The target was a VOC family protein from an Acidimicrobiia bacterium. The site lay across its beta strands and neighboring loops, where aromatic and aliphatic side chains were interspersed with acidic ones.

Target sequence: MPRPMHFEIPVDDANRAAAFYQQAFGWEIQQWEGAPYWLVTSGPDEEPGINGALGPRGENFMAPMFVIAVDDIEAAMKTAERAGAKIVVDKSPIPGVGWSAYFTDTEGNQMGLFQDDTSVTMD

Starting nanobody (VHH) sequence: QVQLVESGGALVQPGGSLRLSCAASGFSVRFSPMRWYRQAPGKEREWVAGMAPPRAGPSYEDSVKGRFTISRDDARNTVYLQMNSLKPEDTAVYYCNVVKLDNYWGQGTQVTVSS

Folding the sequences together gives this model.
């Protein structure tokens, strides 16, 4: 079943945002090596919840979004489009990890899709 | 309980190859931020490679790009570091790491590149 598995929060000042979430909710937040991308662990794996990330605010990343895990990202994109979504970033490879895509739903919210696939290569 | 166990370290000649393994238990490596670090004698521990699904695919420290490859096997709950074209400066203890509420580390595995 397609489910949100990850969240992303756009930030203007990552250190300020990390300090807020750490103080308010006890989230563990670490910058990913060599990237403007901060990993968020929101709780222990055995408790209900999802983990996420903070990233720089940008044209296609203005508001918090969910990333929905899917088994077949091309099929999910077609199903979303038939339901009224607009694809804003087509299927893209993440080598060794999987495929991503982004869409705007019927309400104007941007959301992500992710298909896990460790066989993905740059070529 | 989170546990990481590295293996595969050995003595190899310059230009050789090794594959390191990091067997994980107490969590799934699928969707977990996994990293490899190394520490040479008298030096601080330095990041080598990592991946953090779903957004961050494999990334590498500049001196190992094109020679090392991080990968994972979800069925075995194991992360690998394939090391090719090894150099004497790659000599170090290699550590596996997972990012959770705390950072968890393995015990390390020794890689020695020497004639």
């Amino acid at each position: 079943m397609p489910r949100p598995m990850h969240f992303e929060i756009p930030v203007d000042d990552a250190n300020r945002a990390a300090a807020f979430y750490q103080q308010a909710f006890g989230w563990e937040i670490q910058q990913w090596e060599g990237a403007p991308y901060w990993l968020v662990t929101s709780g222990p794996d055995e408790e209900p919840g999802i983990n996420g990330a903070l990233g720089p605010r940008g044209e296609n990343f203005m508001a918090p979004m969910f990333v929905i895990a899917v088994d077949d990202i091309e099929a999910a994109m077609k199903t979303a489009e038939r339901a009224g979504a607009k694809i804003v970033v087509d299927k893209s490879p993440i080598p060794g990890v999987g495929w991503s895509a982004y869409f705007t739903d019927t309400e104007g919210n941007q959301m992500g899709l992710f298909q896990d696939d460790t066989s993905v290569t740059m070529d | 309980q989170v546990q990481l166990v590295e293996s595969g370290g050995a003595l190899v000649q310059p230009g050789g190859s090794l594959r390191l393994s990091c067997a994980a238990s107490g969590f799934s490596v699928r969707f977990s931020p996994m990293r490899w670090y190394r520490q040479a004698p008298g030096k601080e521990r330095e990041w080598v490679a990592g991946m953090a699904p779903p957004r961050a695919g494999p990334s590498y420290e500049d001196s190992v790009k094109g020679r090392f490859t991080i990968s994972r096997d979800d069925a075995r709950n194991t992360v690998y570091l394939q090391m090719n074209s090894l150099k004497p400066e790659d000599t170090a203890v290699y550590y596996c790491n997972v990012v959770k509420l705390d950072n968890y580390w393995g015990q390390g595995t020794q890689v020695t590149v020497s004639s």

All structures and binding effects described here were computed, and would need experiments to confirm them. Numbering is sequential along each chain and follows no antibody scheme. Each variant was made from, and compared with, the best design so far, called the parent. Replacements always refer to the binder.

The first variant, P54F, replaced a CDR2 proline that rested against target M5, H6 and F114. It was predicted to be favorable for binding and became the parent. The phenylalanine met the same residues, probably covering this largely nonpolar patch more fully. Nearby, binder G57 and S59 gained hydrogen bonds to target W32 and E33.

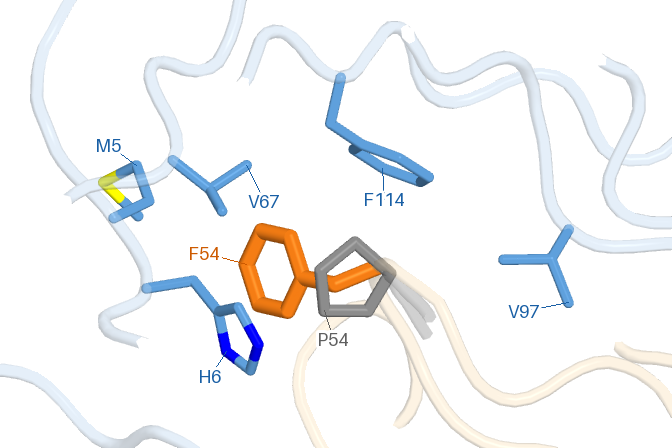
P54F, with the old side chain in gray, the new one in orange, and target M5, H6, V67, V97 and F114 in blue. Dashes in these pictures mark polar contacts in a single prediction; the description keeps to bonds found in a majority of the models.

N103D changed a CDR3 asparagine that only grazed target Q30. The computed effect on binding was neutral, and the parent was kept. The aspartate was just as peripheral, which may explain why its charge mattered little.

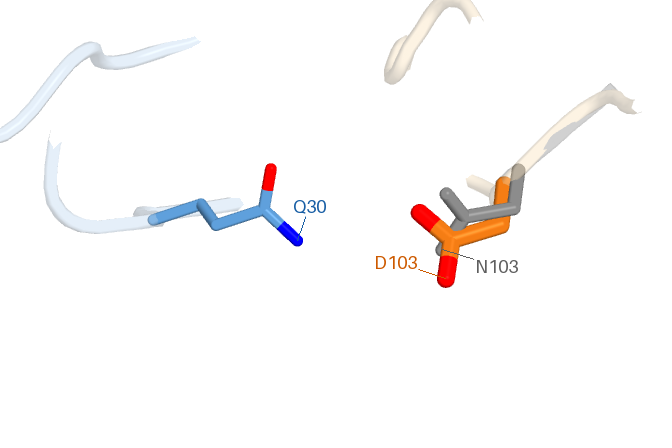
N103D beside target Q30.

K100Y replaced a CDR3 lysine that formed a salt bridge with target D45. The variant showed a predicted loss of affinity. Tyrosine lay against target P44 and D45 and hydrogen-bonded to the D45 backbone, but these contacts apparently could not make up for the charge pair.

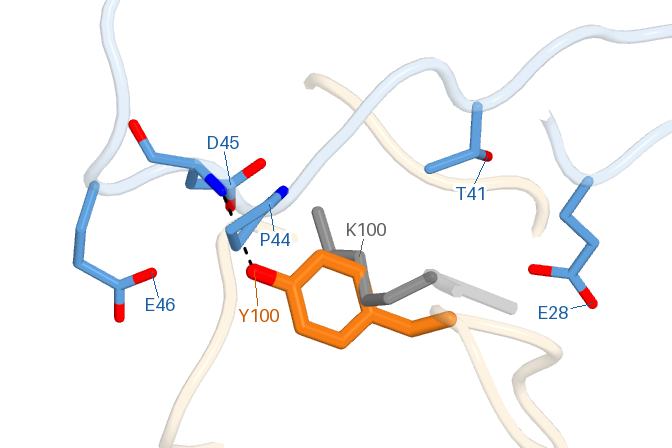
K100Y with target T41, P44 and D45.

R55L removed a CDR2 arginine that paired with target E8, lay against target Y37 and hydrogen-bonded to target Y102. Compared with the parent, it produced looser binding in the model. Leucine touched target H6, E8 and V67 but made neither polar interaction, and a hydrocarbon was probably a poor neighbor for the glutamate.

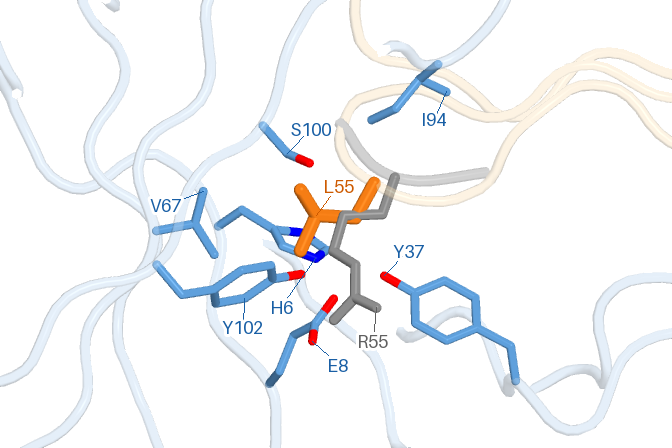
R55L among target H6, E8, Y37, V67 and Y102.

R55Q exchanged the same arginine, the partner of target E8, for a neutral amide. It was predicted to be unfavorable for binding. Glutamine kept the hydrogen bond to target Y102 and touched target E8 and V67, which pointed to the missing salt bridge, and perhaps the lost contact with target Y37, as the cost.

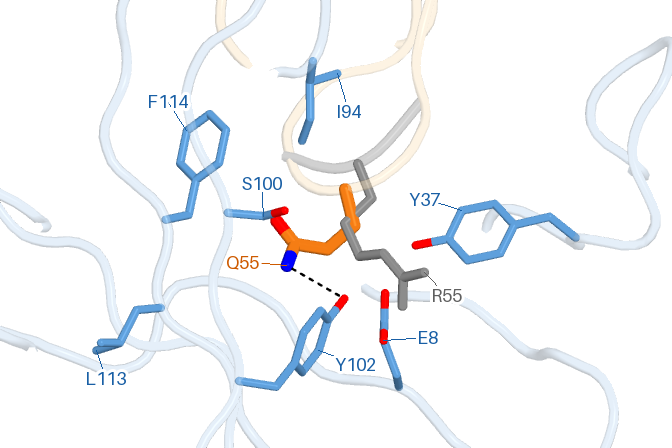
R55Q with target E8, Y37 and Y102.

G57N+K100I altered a CDR2 glycine whose backbone hydrogen-bonded to target W32, along with the lysine paired with target D45. The computed effect on binding was strongly unfavorable. The binder could not be placed reliably, so no new contacts could be read. Losing the lysine's charge plausibly contributed, but the glycine's share was unknown.

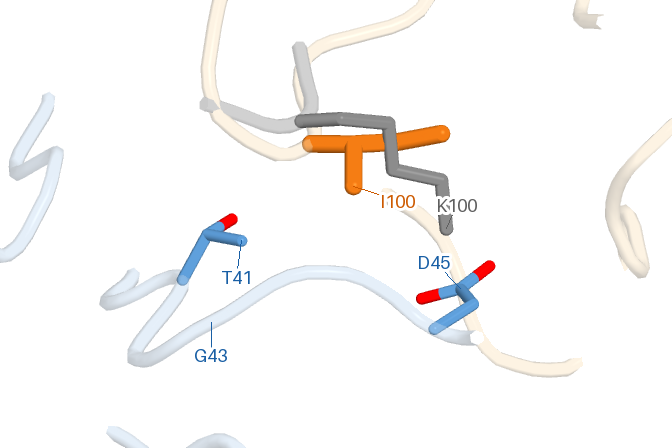
K100I, overlaid on the parent's pose, near target T41, G43 and D45.

F27M+P58Y changed a CDR1 phenylalanine that brushed target D45 and a CDR2 proline resting on target P95. Predicted affinity was on a par with the parent's, and neither replacement was kept. Methionine remained marginal, while tyrosine covered target P95 and G96. Lost hydrogen bonds from binder R55 and G57 may have offset the added contact.

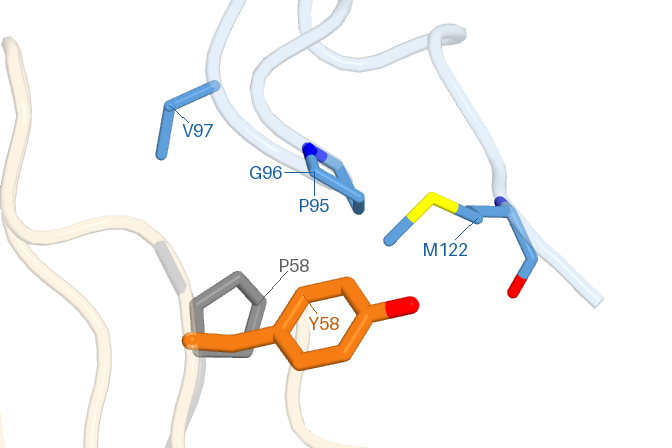
P58Y beside target P95, G96 and V97.

R30Y+V99L replaced the CDR1 arginine salt-bridged to target D116 and a CDR3 valine touching target E28 and Q30. Modelled binding was much looser than the parent's. No dependable pose emerged. Removing the salt bridge was a plausible cause, although a poor fit of the larger leucine could not be excluded.

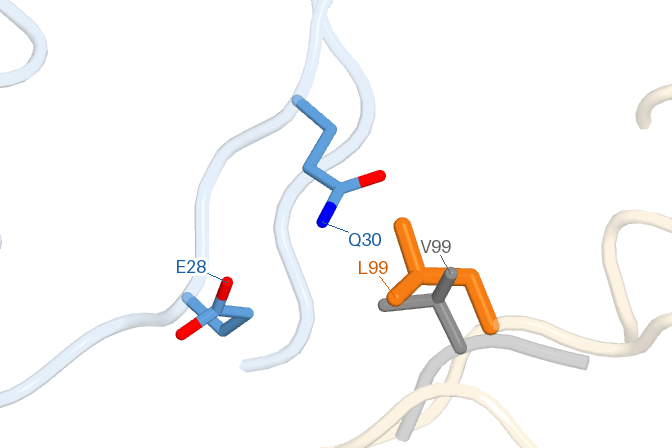
V99L with target E28 and Q30.

P53F replaced a CDR2 proline that made only glancing contact with target V97. It was predicted to be favorable for binding and joined P54F in the parent. The new ring reached target H6 and F114, while binder F54 traded target M5 for E8 and V67, and binder F31 regained contact with target F114. The adjacent phenylalanines seemed to fill this face of the strands better than one alone.

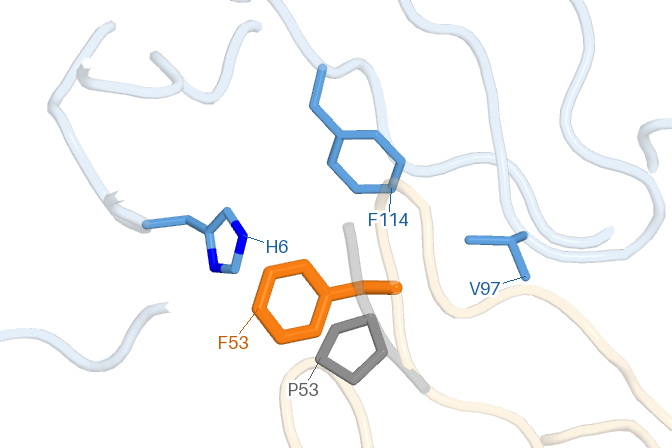
P53F with target H6, V97 and F114.

V99E+K100R changed the valine beside target E28 and Q30, and the lysine that paired with target D45 and bonded through its backbone to target T41. The computed effect on binding was unfavorable. Arginine preserved the salt bridge but not the bond to T41. The glutamate made a backbone hydrogen bond to Q30 but sat close to E28, so repulsion was a likely, though unisolated, cause.

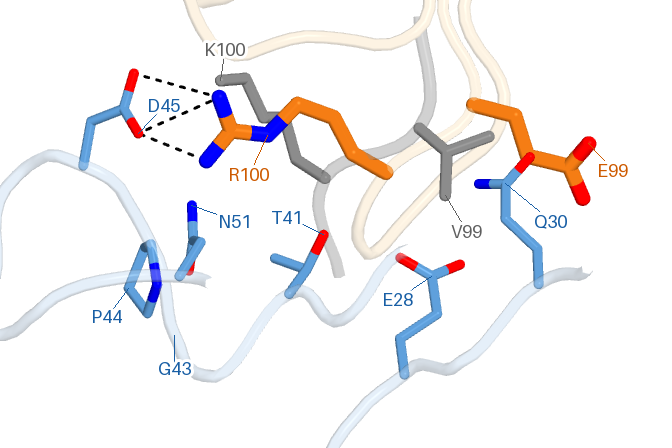
V99E+K100R with target E28, Q30, T41 and D45.

L101F+D102P replaced a CDR3 leucine lying on target T41, G43 and P44, and an aspartate with no persistent target contact. The variant brought a predicted gain in affinity, and both replacements were carried forward. Phenylalanine kept the leucine's contacts and extended to target E28 and S42, while proline stayed off the target. Broader packing could explain the gain, but so could a stiffer loop or the removal of a negative charge near an acidic surface.

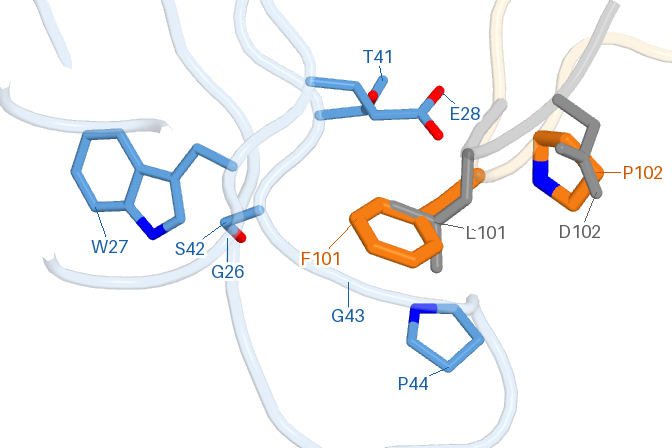
L101F+D102P near target E28, T41, S42, G43 and P44.

F54L+V99I changed the phenylalanine now surrounded by target E8, M65, V67, S100, Y102 and F114, and the valine on target Q30 and L39. Modelled binding was equivalent to that of the parent, which was retained. Leucine touched target H6, V67 and F114, and isoleucine met target Q30 and W32. Hydrophobic bulk may therefore have sufficed at binder position 54, unless the isoleucine masked a loss.

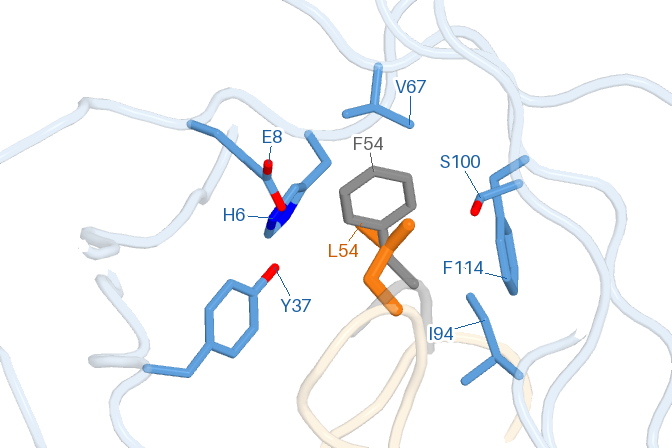
F54L among target H6, E8, V67, S100 and F114.

F53V shortened the side chain that lay against target H6 and F114. It was predicted to be unfavorable for binding. Valine contacted target W32 and Y37 instead, and binder F54 lost target E8, M65 and S100. The ring at position 53 probably both supplied its own packing and helped seat its neighbor.

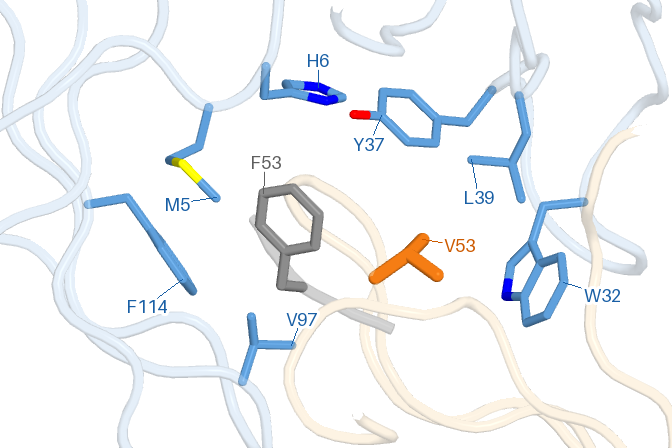
F53V with target H6, W32, Y37 and F114.

R55V+N103S replaced the arginine engaging target E8 and Y37, and the asparagine now hydrogen-bonded to target Q30. The computed effect on binding was strongly unfavorable. Serine kept that hydrogen bond, whereas valine lay on target W32 and Y37 with no salt bridge. Given the earlier single replacements, loss of the arginine was the likelier cause.

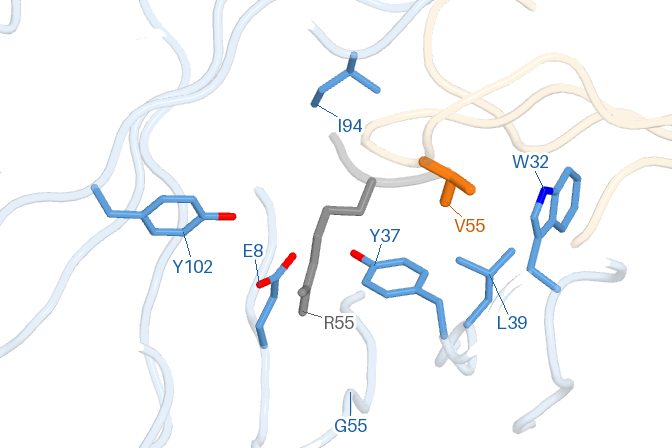
R55V with target E8, W32 and Y37.

P58I+K100Y changed the proline spanning target P95, G96 and V97, and the lysine held by target T41 and D45. The variant showed a predicted loss of affinity. Isoleucine no longer reached P95, and tyrosine touched D45 without the salt bridge or the backbone bond to T41. The result matched that of K100Y alone and so said little about the isoleucine.

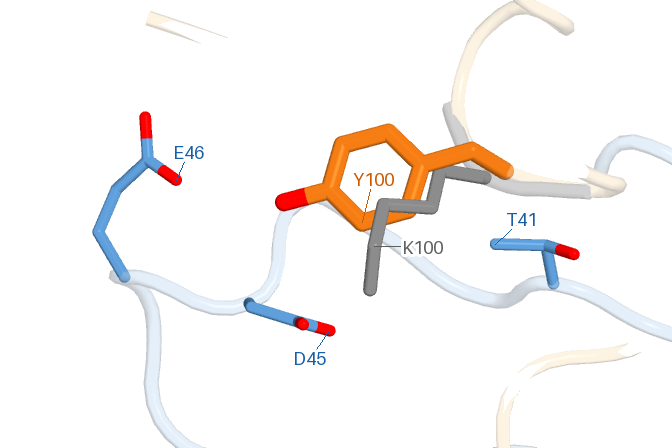
K100Y beside target T41, D45 and E46.

F53M+F101E replaced two rings, one on target H6 and F114, the other on target E28 and the stretch from T41 to P44. Against the parent, it produced far looser binding in the model. Methionine only skimmed target Y37 and V97. Glutamate hydrogen-bonded to the target G43 backbone but brought its charge close to E28. Lost packing and repulsion probably both contributed.

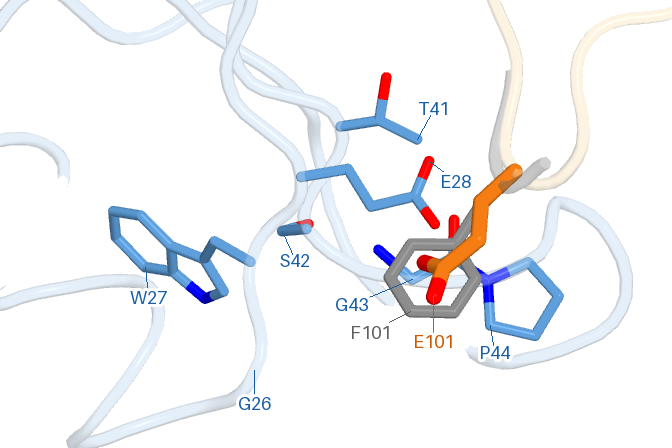
F101E with target E28, T41, G43 and P44.

S59W enlarged a CDR2 serine in light contact with target W32 and E33. It was predicted to be unfavorable for binding. Tryptophan settled against target W32 and A35, and the contacts offered no clear explanation for the loss.

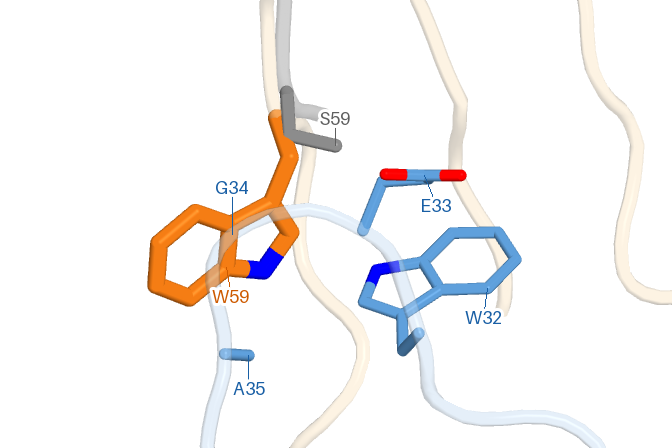
S59W near target W32, E33, G34 and A35.

F101Y added a hydroxyl to the ring lying on target E28 and T41 through P44. The computed effect on binding was neutral, so phenylalanine stayed. Tyrosine kept those contacts, reached target W27 and hydrogen-bonded to the target G26 backbone. The new bond may only have repaid the cost of taking the hydroxyl out of water.

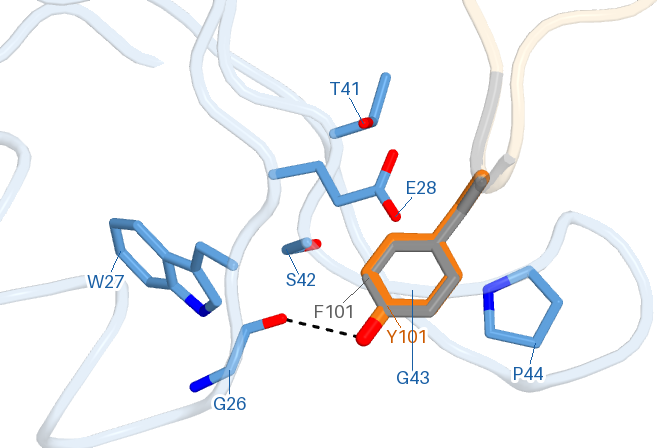
F101Y with target G26, W27, E28 and T41 through P44.

R55L+F101N replaced the arginine paired with target E8 and the ring covering target E28 and T41 through P44. The variant showed a large predicted loss of affinity. Leucine retained only target Y37, and asparagine only target E28 and T41, while binder F31 lost target F114 and D116. R55L had already been unfavorable alone, and the reduced CDR3 packing probably added to the cost.

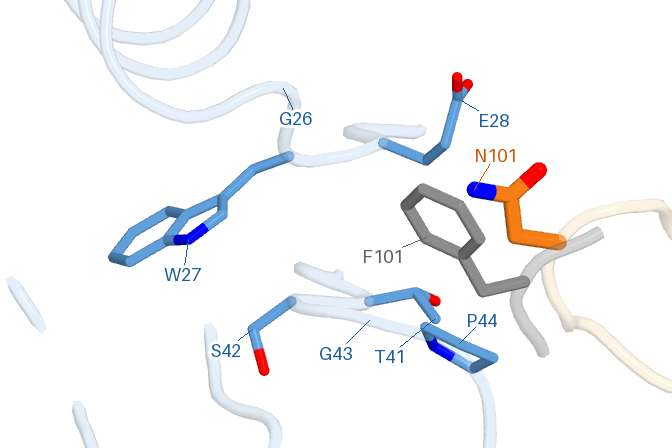
F101N with target E28 and T41 through P44.

The best design overall was P53F+P54F+L101F+D102P. It was predicted to bind far better than the starting nanobody, and its interface was modelled with confidence.

Final sequence: QVQLVESGGALVQPGGSLRLSCAASGFSVRFSPMRWYRQAPGKEREWVAGMAFFRAGPSYEDSVKGRFTISRDDARNTVYLQMNSLKPEDTAVYYCNVVKFPNYWGQGTQVTVSS

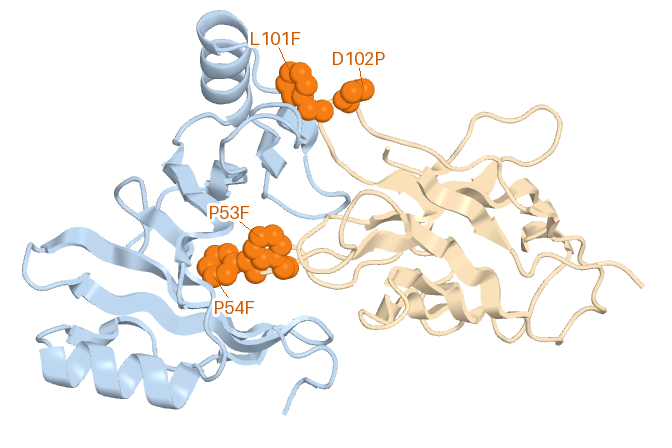
The final complex, with the target in pale blue, the binder in pale orange and the side chains of P53F+P54F+L101F+D102P as orange spheres.

Taken together, the predictions favored large hydrophobic side chains in two places. In CDR2, binder F53 covered target H6 and F114, and binder F54 occupied the adjoining surface around target M65, V67 and Y102. Position 53 did best with phenylalanine, while position 54 also accepted leucine, at least alongside V99I. In CDR3, position 101 suited phenylalanine or tyrosine laid along target T41 through P44, although the ring's benefit was never separated from that of D102P.

Around this packing, the predictions favored positive charges facing the target's acids: binder R55 with target E8, binder K100 with target D45, and binder R30 with target D116. Single replacements supported the first two pairings, whereas the third rested on one double variant. Binder positions 27, 58 and 103 each tolerated a change without benefit. The changes to avoid were removing those positive charges, shrinking the rings at 53 or 101, putting tryptophan at 59 and, judging from double variants, placing an acid at 99 or 101 next to target E28.